Student: What is the starting design, and how does it sit on its target?
The target is a DUF6883 domain-containing protein from Entotheonella: MKLPEGEKAMIPEGKLRNYCLNESHPRGRNKARVFRRALGVTADNPQLLERLIRQSAVEGDAVVLRQDAYGIYYRVELEVEGLHQRERLRTLWIIRHDEEVPRLISAFIV
The binder is a nanobody: EVQLVESGGGLVQAGGSLRLSCVASGIDISDDILAWYRQPPGNERDWVATIRGSRTKYADSVKGRFTVSRDNAKNTLYLQMNSLEPEDTATYYCWDVNNDIWGQGTLVTVSS

Co-folded model of the target and the binder:
């Protein structure tokens, strides 16, 4: 299925530069290194990753994972062309119960 | 190797208490959204509690009896379960939402 309201997906301020692409981040640095090696994307040129995340929100294969009092959690996967091979982008989203649009939790190559 | 490992389950009489632990290895879970779920025998996995930053939320059935917490220094998520009832019998799982990984579960059996 497709992520509900994916065309209106929200990427929280700083998520890409400060986490997904931050090779100095204590928890995200390995994922950020994979983005650089697999796609050539770093915090200095985040536009390709933003485009791919938005593409995943619209076109990717979505699965409902779980729900709780915060909202409904989705996993989305999209195959993308990397520098050397095809890669699989996984994005994780929440639609909060009091909101209608998906909000990005995390993104990484699997 | 990235994994979550639950422990602390066992057999307990109604009214008793248990503390479950979920220890992460291969990843740092300090700022992740973390949750406890449980699967009663023959049923689907049900939400129990979620911790996000310092904020916690609980399913109505456990509110006031269970407390979720984390110890970032030990890379560990906890579930303190008090006033246990037979209906709390289930396999308890921890979930790291940000990485979409689950533990293998720990069995809690509450006898009347």
């Amino acid at each position: 299925m497709k992520l509900p309201e994916g065309e209106k997906a929200m990427i929280p301020e700083g998520k890409l530069r400060n986490y997904c692409l931050n090779e100095s981040h204590p928890r995200g640095r390995n994922k950020a290194r994979v983005f650089r090696r697999a796609l050539g994307v770093t915090a200095d040129n985040p536009q390709l990753l933003e485009r791919l995340i938005r593409q995943s929100a619209v076109e990717g294969d979505a699965v409902v994972l779980r729900q709780d009092a915060y909202g409904i959690y989705y996993r989305v996967e999209l195959e993308v062309e990397g520098l050397h091979q095809r890669e699989r982008l996984r994005t994780l989203w929440i639609i909060r119960h009091d909101e209608e649009v998906p909000r990005l939790i995390s993104a990484f190559i699997v | 190797e990235v994994q979550l490992v639950e422990s602390g389950g066992g057999l307990v009489q109604a009214g008793g208490s248990l503390r479950l632990s979920c220890v992460a290895s291969g990843i740092d879970i300090s700022d992740d959204i973390l949750a406890w779920y449980r699967q009663p025998p023959g049923n689907e996995r049900d939400w129990v509690a979620t911790i996000r930053g310092s904020r916690t939320k609980y399913a109505d059935s456990v509110k006031g009896r269970f407390t979720v917490s984390r110890d970032n220094a030990k890379n560990t998520l906890y579930l303190q379960m008090n006033s246990l009832e037979p209906e709390d019998t289930a396999t308890y799982y921890c979930w790291d939402v940000n990485n979409d990984i689950w533990g293998q579960g720990t069995l809690v059996t509450v006898s009347s």

Tutor: All structures and binding outcomes here are computed, not measured, and numbering runs sequentially along each chain. The binder's CDR3 lies against the target's strands: W95 rests on target L65, R66 and Y73, N98 on target I105, and D100 pairs with target R75. CDR2 gathers around target Y70, CDR1 reaches target R27, and framework residues cover target R66 to A69.

Student: In the first trial, is T50R worse at binding than the starting design?

Tutor: Yes, it is predicted to be worse. In CDR2, threonine hydrogen-bonds to target D68 and touches Y70. Arginine makes a salt bridge with D68 and a hydrogen bond to target Y73, but binder R55 and K57 lose contacts with the target's A69–Y70 loop. The long side chain may unsettle its neighbours.

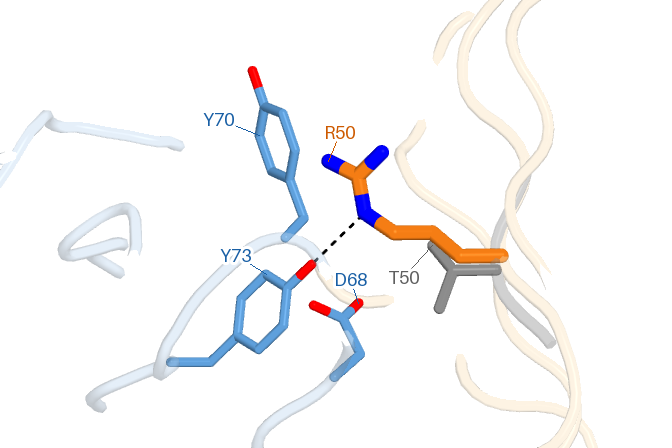
T50R beside target D68, Y70 and Y73, with the old side chain gray, the new one orange and target residues blue. Only one of the repeated predictions is pictured each time, with dashes for its possible hydrogen bonds; some don't hold up in repeat predictions, and the text doesn't count them.

Student: Is N99K a better, worse or equivalent binder?

Tutor: Far worse, by prediction. This CDR3 asparagine hydrogen-bonds to target K31, and the variant has no reliable placement. Lysine facing lysine plausibly brings repulsion.

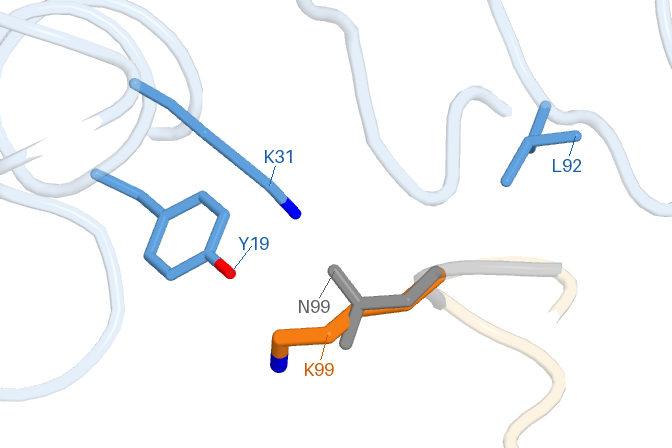
N99K laid onto the earlier pose, near target Y19, K31 and L92.

Student: Does D100N bind worse?

Tutor: Yes, far worse in the model. Aspartate touches target L65 and forms a salt bridge with R75; with asparagine, the complex becomes uncertain. Their shapes are similar, so the charge probably matters.

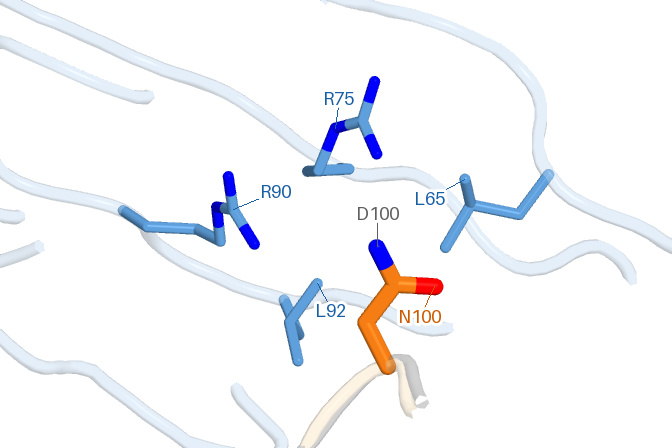
D100N laid onto the earlier pose, near target L65, R75, R90 and L92.

Student: How would you rate W95Y?

Tutor: Most likely very harmful. Tryptophan spreads across target L65, R66 and Y73, whereas tyrosine yields no dependable pose. Its smaller ring may cover too little.

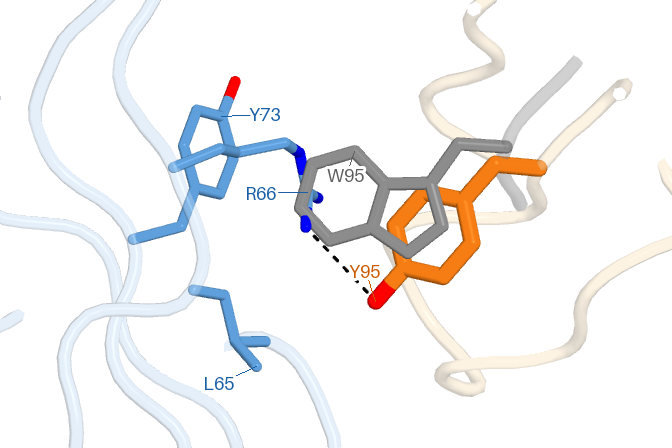
W95Y beside target L65, R66 and Y73.

Student: Should I expect W95F to boost binding?

Tutor: No, expect a steep decline, again without a settled pose. Phenylalanine lacks tyrosine's hydroxyl, so the shared problem is probably losing tryptophan's broad double ring.

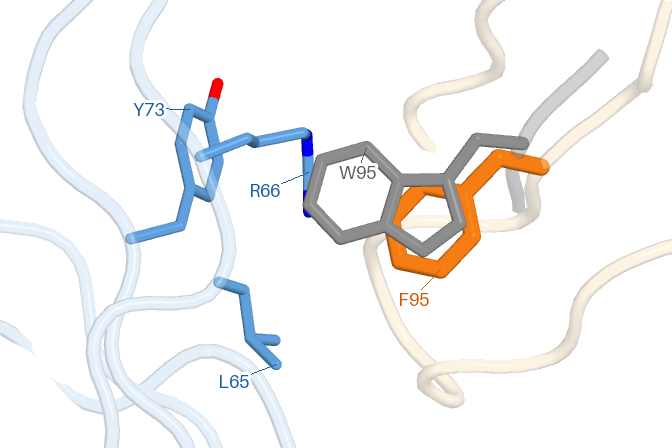
W95F beside target L65, R66 and Y73.

Student: Is the D100E variant worse at binding?

Tutor: No, it is predicted to be better, and becomes the working design. Glutamate keeps the contacts with target L65 and R75 and adds a salt bridge to R90, presumably through its longer reach. Binder N98 also gains a hydrogen bond to target Y19, while binder Y37 loses one to the backbone of target Q67.

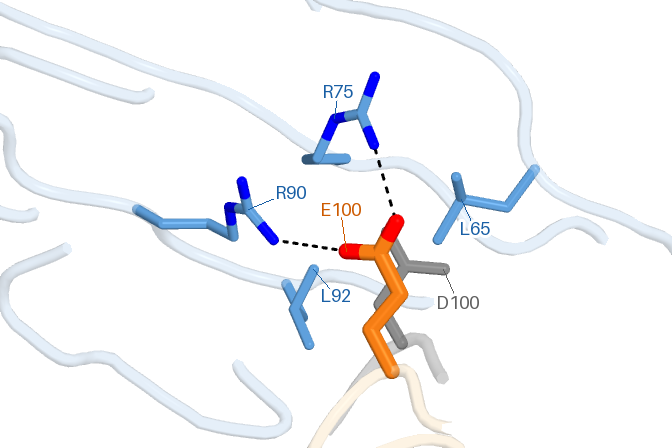
D100E beside target L65, R75, R90 and L92.

Student: Against that design, is N98S better, worse or equivalent?

Tutor: The prediction is far worse. Asparagine hydrogen-bonds to target Y19, nestles against Y19 and I105, and bonds through its backbone to S106. Serine keeps only the backbone bond and seems too short for the rest.

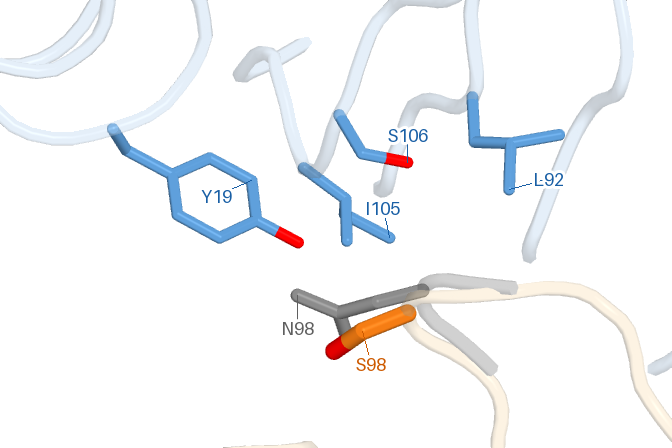
N98S beside target Y19, L92, I105 and S106.

Student: Does T56I bind worse than the working design?

Tutor: No, they are computed to be comparable, so threonine stays. Its backbone hydrogen-bonds to target Y70, which isoleucine only grazes. This CDR2 contact appears dispensable.

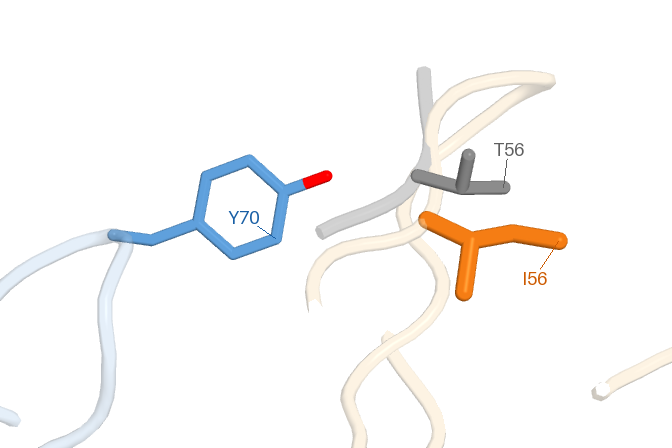
T56I beside target Y70.

Student: How does N98P rate?

Tutor: Very harmful, most likely, with no trustworthy pose. Proline has neither the amide that bonds to target Y19 nor a backbone NH, and its ring could distort CDR3.

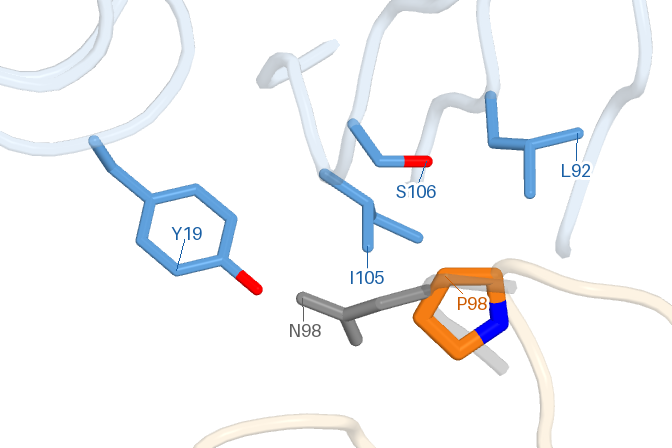
N98P beside target Y19, L92, I105 and S106.

Student: Should D31T boost binding?

Tutor: Yes, a boost is predicted, and it joins the working design. By now this CDR1 aspartate lies against target Y19, which threonine scarcely brushes. The contacts do not explain the gain.

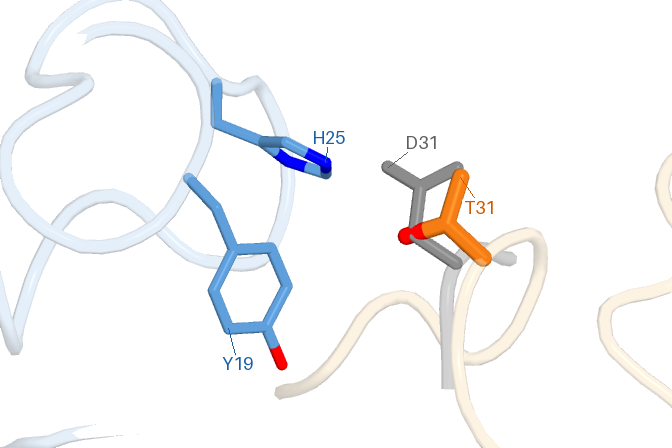
D31T beside target Y19 and H25.

Student: Is T50V worse at binding than this updated design?

Tutor: Yes, it is predicted to be far worse. Valine is about threonine's size and touches target D68 and Y70, but cannot hydrogen-bond to D68. A greasy group beside that carboxylate may be costly.

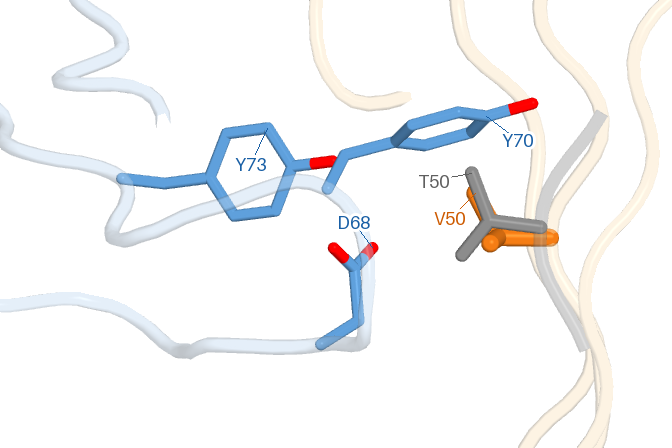
T50V beside target D68, Y70 and Y73.

Student: And T50A: better, worse or equivalent?

Tutor: Far worse in the model, which cannot place it with confidence. Alanine lacks the hydroxyl for target D68 and offers less surface to Y70. Taken with arginine and valine, this suggests the position suits something compact and polar.

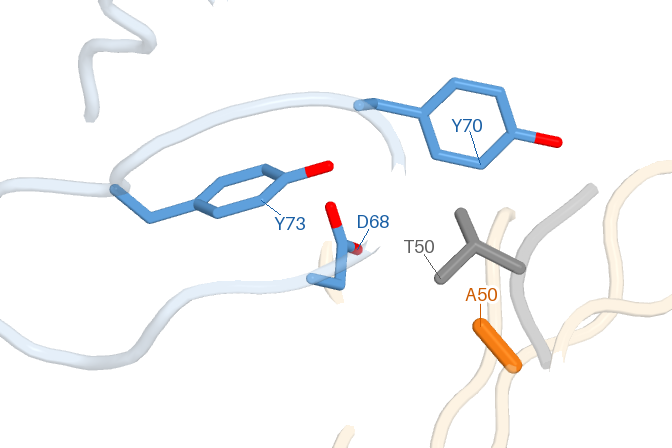
T50A beside target D68, Y70 and Y73.

Student: Does E100Y bind worse?

Tutor: Yes, far worse by prediction, and its pose is uncertain. Glutamate lies against target L65, R75 and L92 and pairs with R75 and R90. Tyrosine, like asparagine earlier, has no negative charge for these arginines, and its bulk may add trouble.

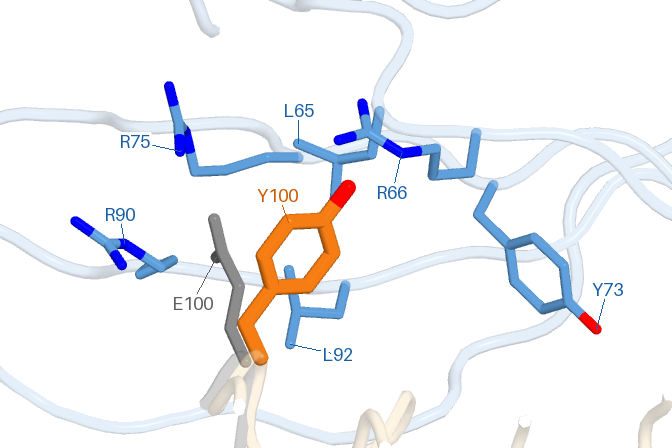
E100Y laid onto the earlier pose, near target L65, R66, Y73, R75, R90 and L92.

Student: How would you rate R52E?

Tutor: Most likely beneficial, and it is carried forward. In CDR2, arginine rests on target Y70 but sits close to the like charge of target R96. Glutamate forms a salt bridge with R96 and adds a hydrogen bond to Y70, so turning repulsion into attraction probably explains the gain.

Other contacts rearrange too. Binder I33 reaches target I94, and binder I27 bonds through its backbone to target R27 as binder D28 leaves it. Binder Y37 takes over the hydrogen bond to target D68 from T50, so that particular threonine bond is not always needed.

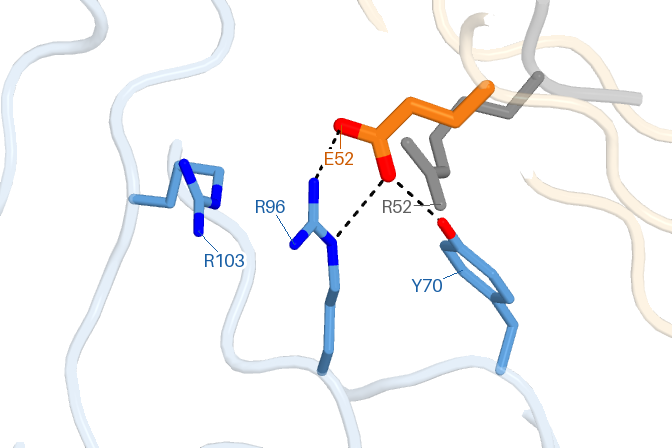
R52E beside target Y70, R96 and R103.

Student: Should I expect a boost from N98F?

Tutor: No, expect a large decline. Phenylalanine touches target L65, Y73, L92 and I105, but asparagine's hydrogen bonds to Y19, I105 and S106 vanish and the binder shifts. Binder I27, D32 and Y37 lose contacts as well. Hydrophobic bulk seems a poor substitute for that polar fit.

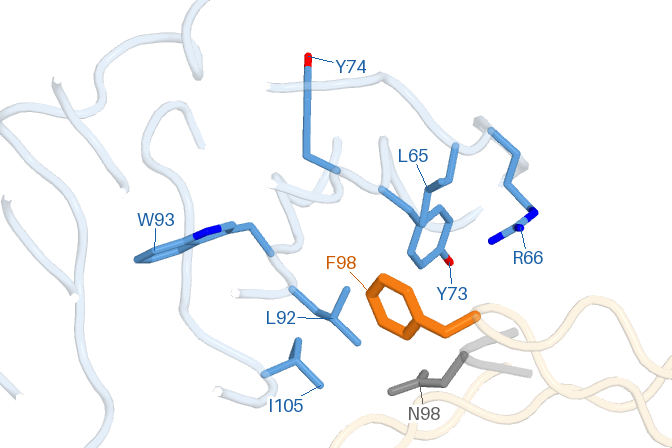
N98F with the old binder laid onto the new pose, near target L65, R66, Y73, Y74, L92, W93 and I105.

Student: Is the D28T variant worse at binding?

Tutor: No, it is predicted to be equivalent, and is not adopted. This CDR1 aspartate now touches and hydrogen-bonds to target H25. Threonine keeps only the touch, and binder I27 loses its backbone bond to target R27, so neither bond seems to contribute much.

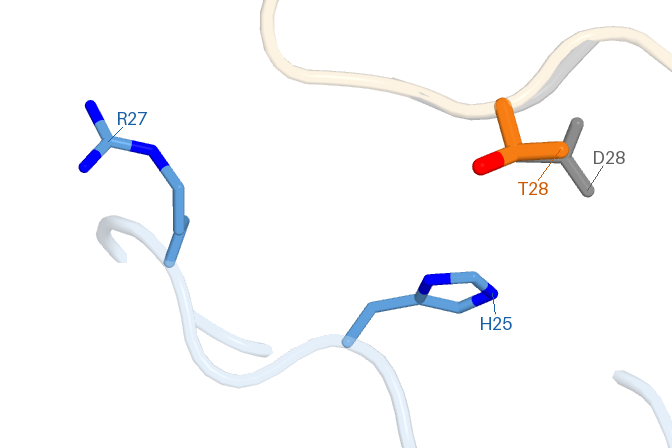
D28T beside target H25 and R27.

Student: Is I27L better, worse or equivalent?

Tutor: Equivalent in the model, so isoleucine remains. Its backbone bond to target R27 gives way to a glancing contact with leucine, again suggesting that this edge of the interface is forgiving.

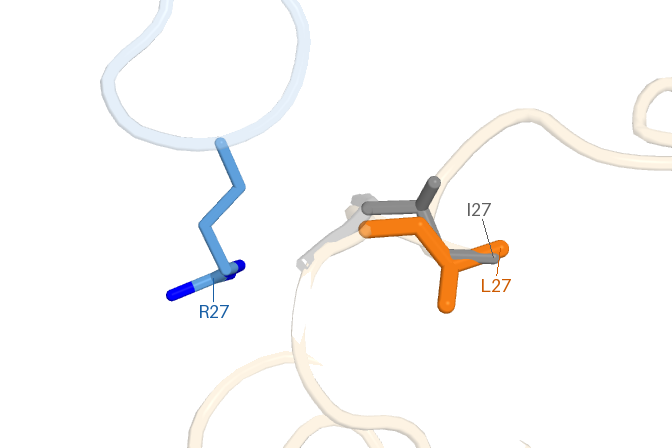
I27L beside target R27.

Student: Does D28N bind worse than the working design?

Tutor: No, predicted binding is comparable, and aspartate stays. Asparagine preserves both the contact and the hydrogen bond with target H25, so the charge appears unnecessary here.

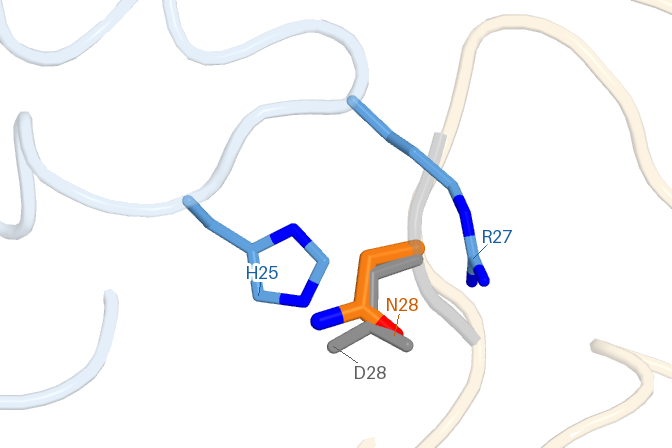
D28N beside target H25 and R27.

Student: Which design is best overall?

Tutor: The one carrying D100E, D31T and R52E, which has a confidently modelled interface and is predicted to bind far better than the start.
Its sequence is: EVQLVESGGGLVQAGGSLRLSCVASGIDISTDILAWYRQPPGNERDWVATIEGSRTKYADSVKGRFTVSRDNAKNTLYLQMNSLEPEDTATYYCWDVNNEIWGQGTLVTVSS

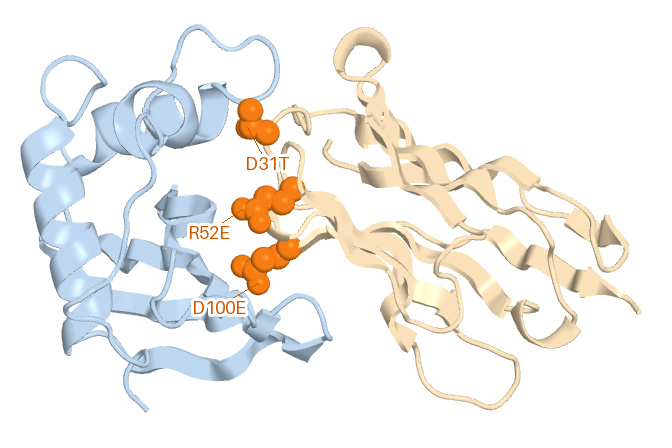
The final complex, with the target pale blue, the binder pale orange and side chains that differ from the start as orange spheres.

Student: What does this target want from a binder?

Tutor: The predictions favor acidic side chains facing its arginines: glutamate at binder position 100 for target R75 and R90, and at 52 for target R96. They favor tryptophan at binder 95 over target R66 and Y73, asparagine at 98 against target Y19, I105 and S106, and asparagine at 99 for target K31. Compact, polar threonine suits binder 50, beside target Y70. Threonine is also preferred to aspartate at binder 31, for unclear reasons, while 27, 28 and 56 tolerate the replacements tried.

They argue against placing positive charges near the target's own, removing the charge at binder 100, shrinking the ring at 95, or trading the polar fit at 50 and 98 for something smaller, greasier or bulkier.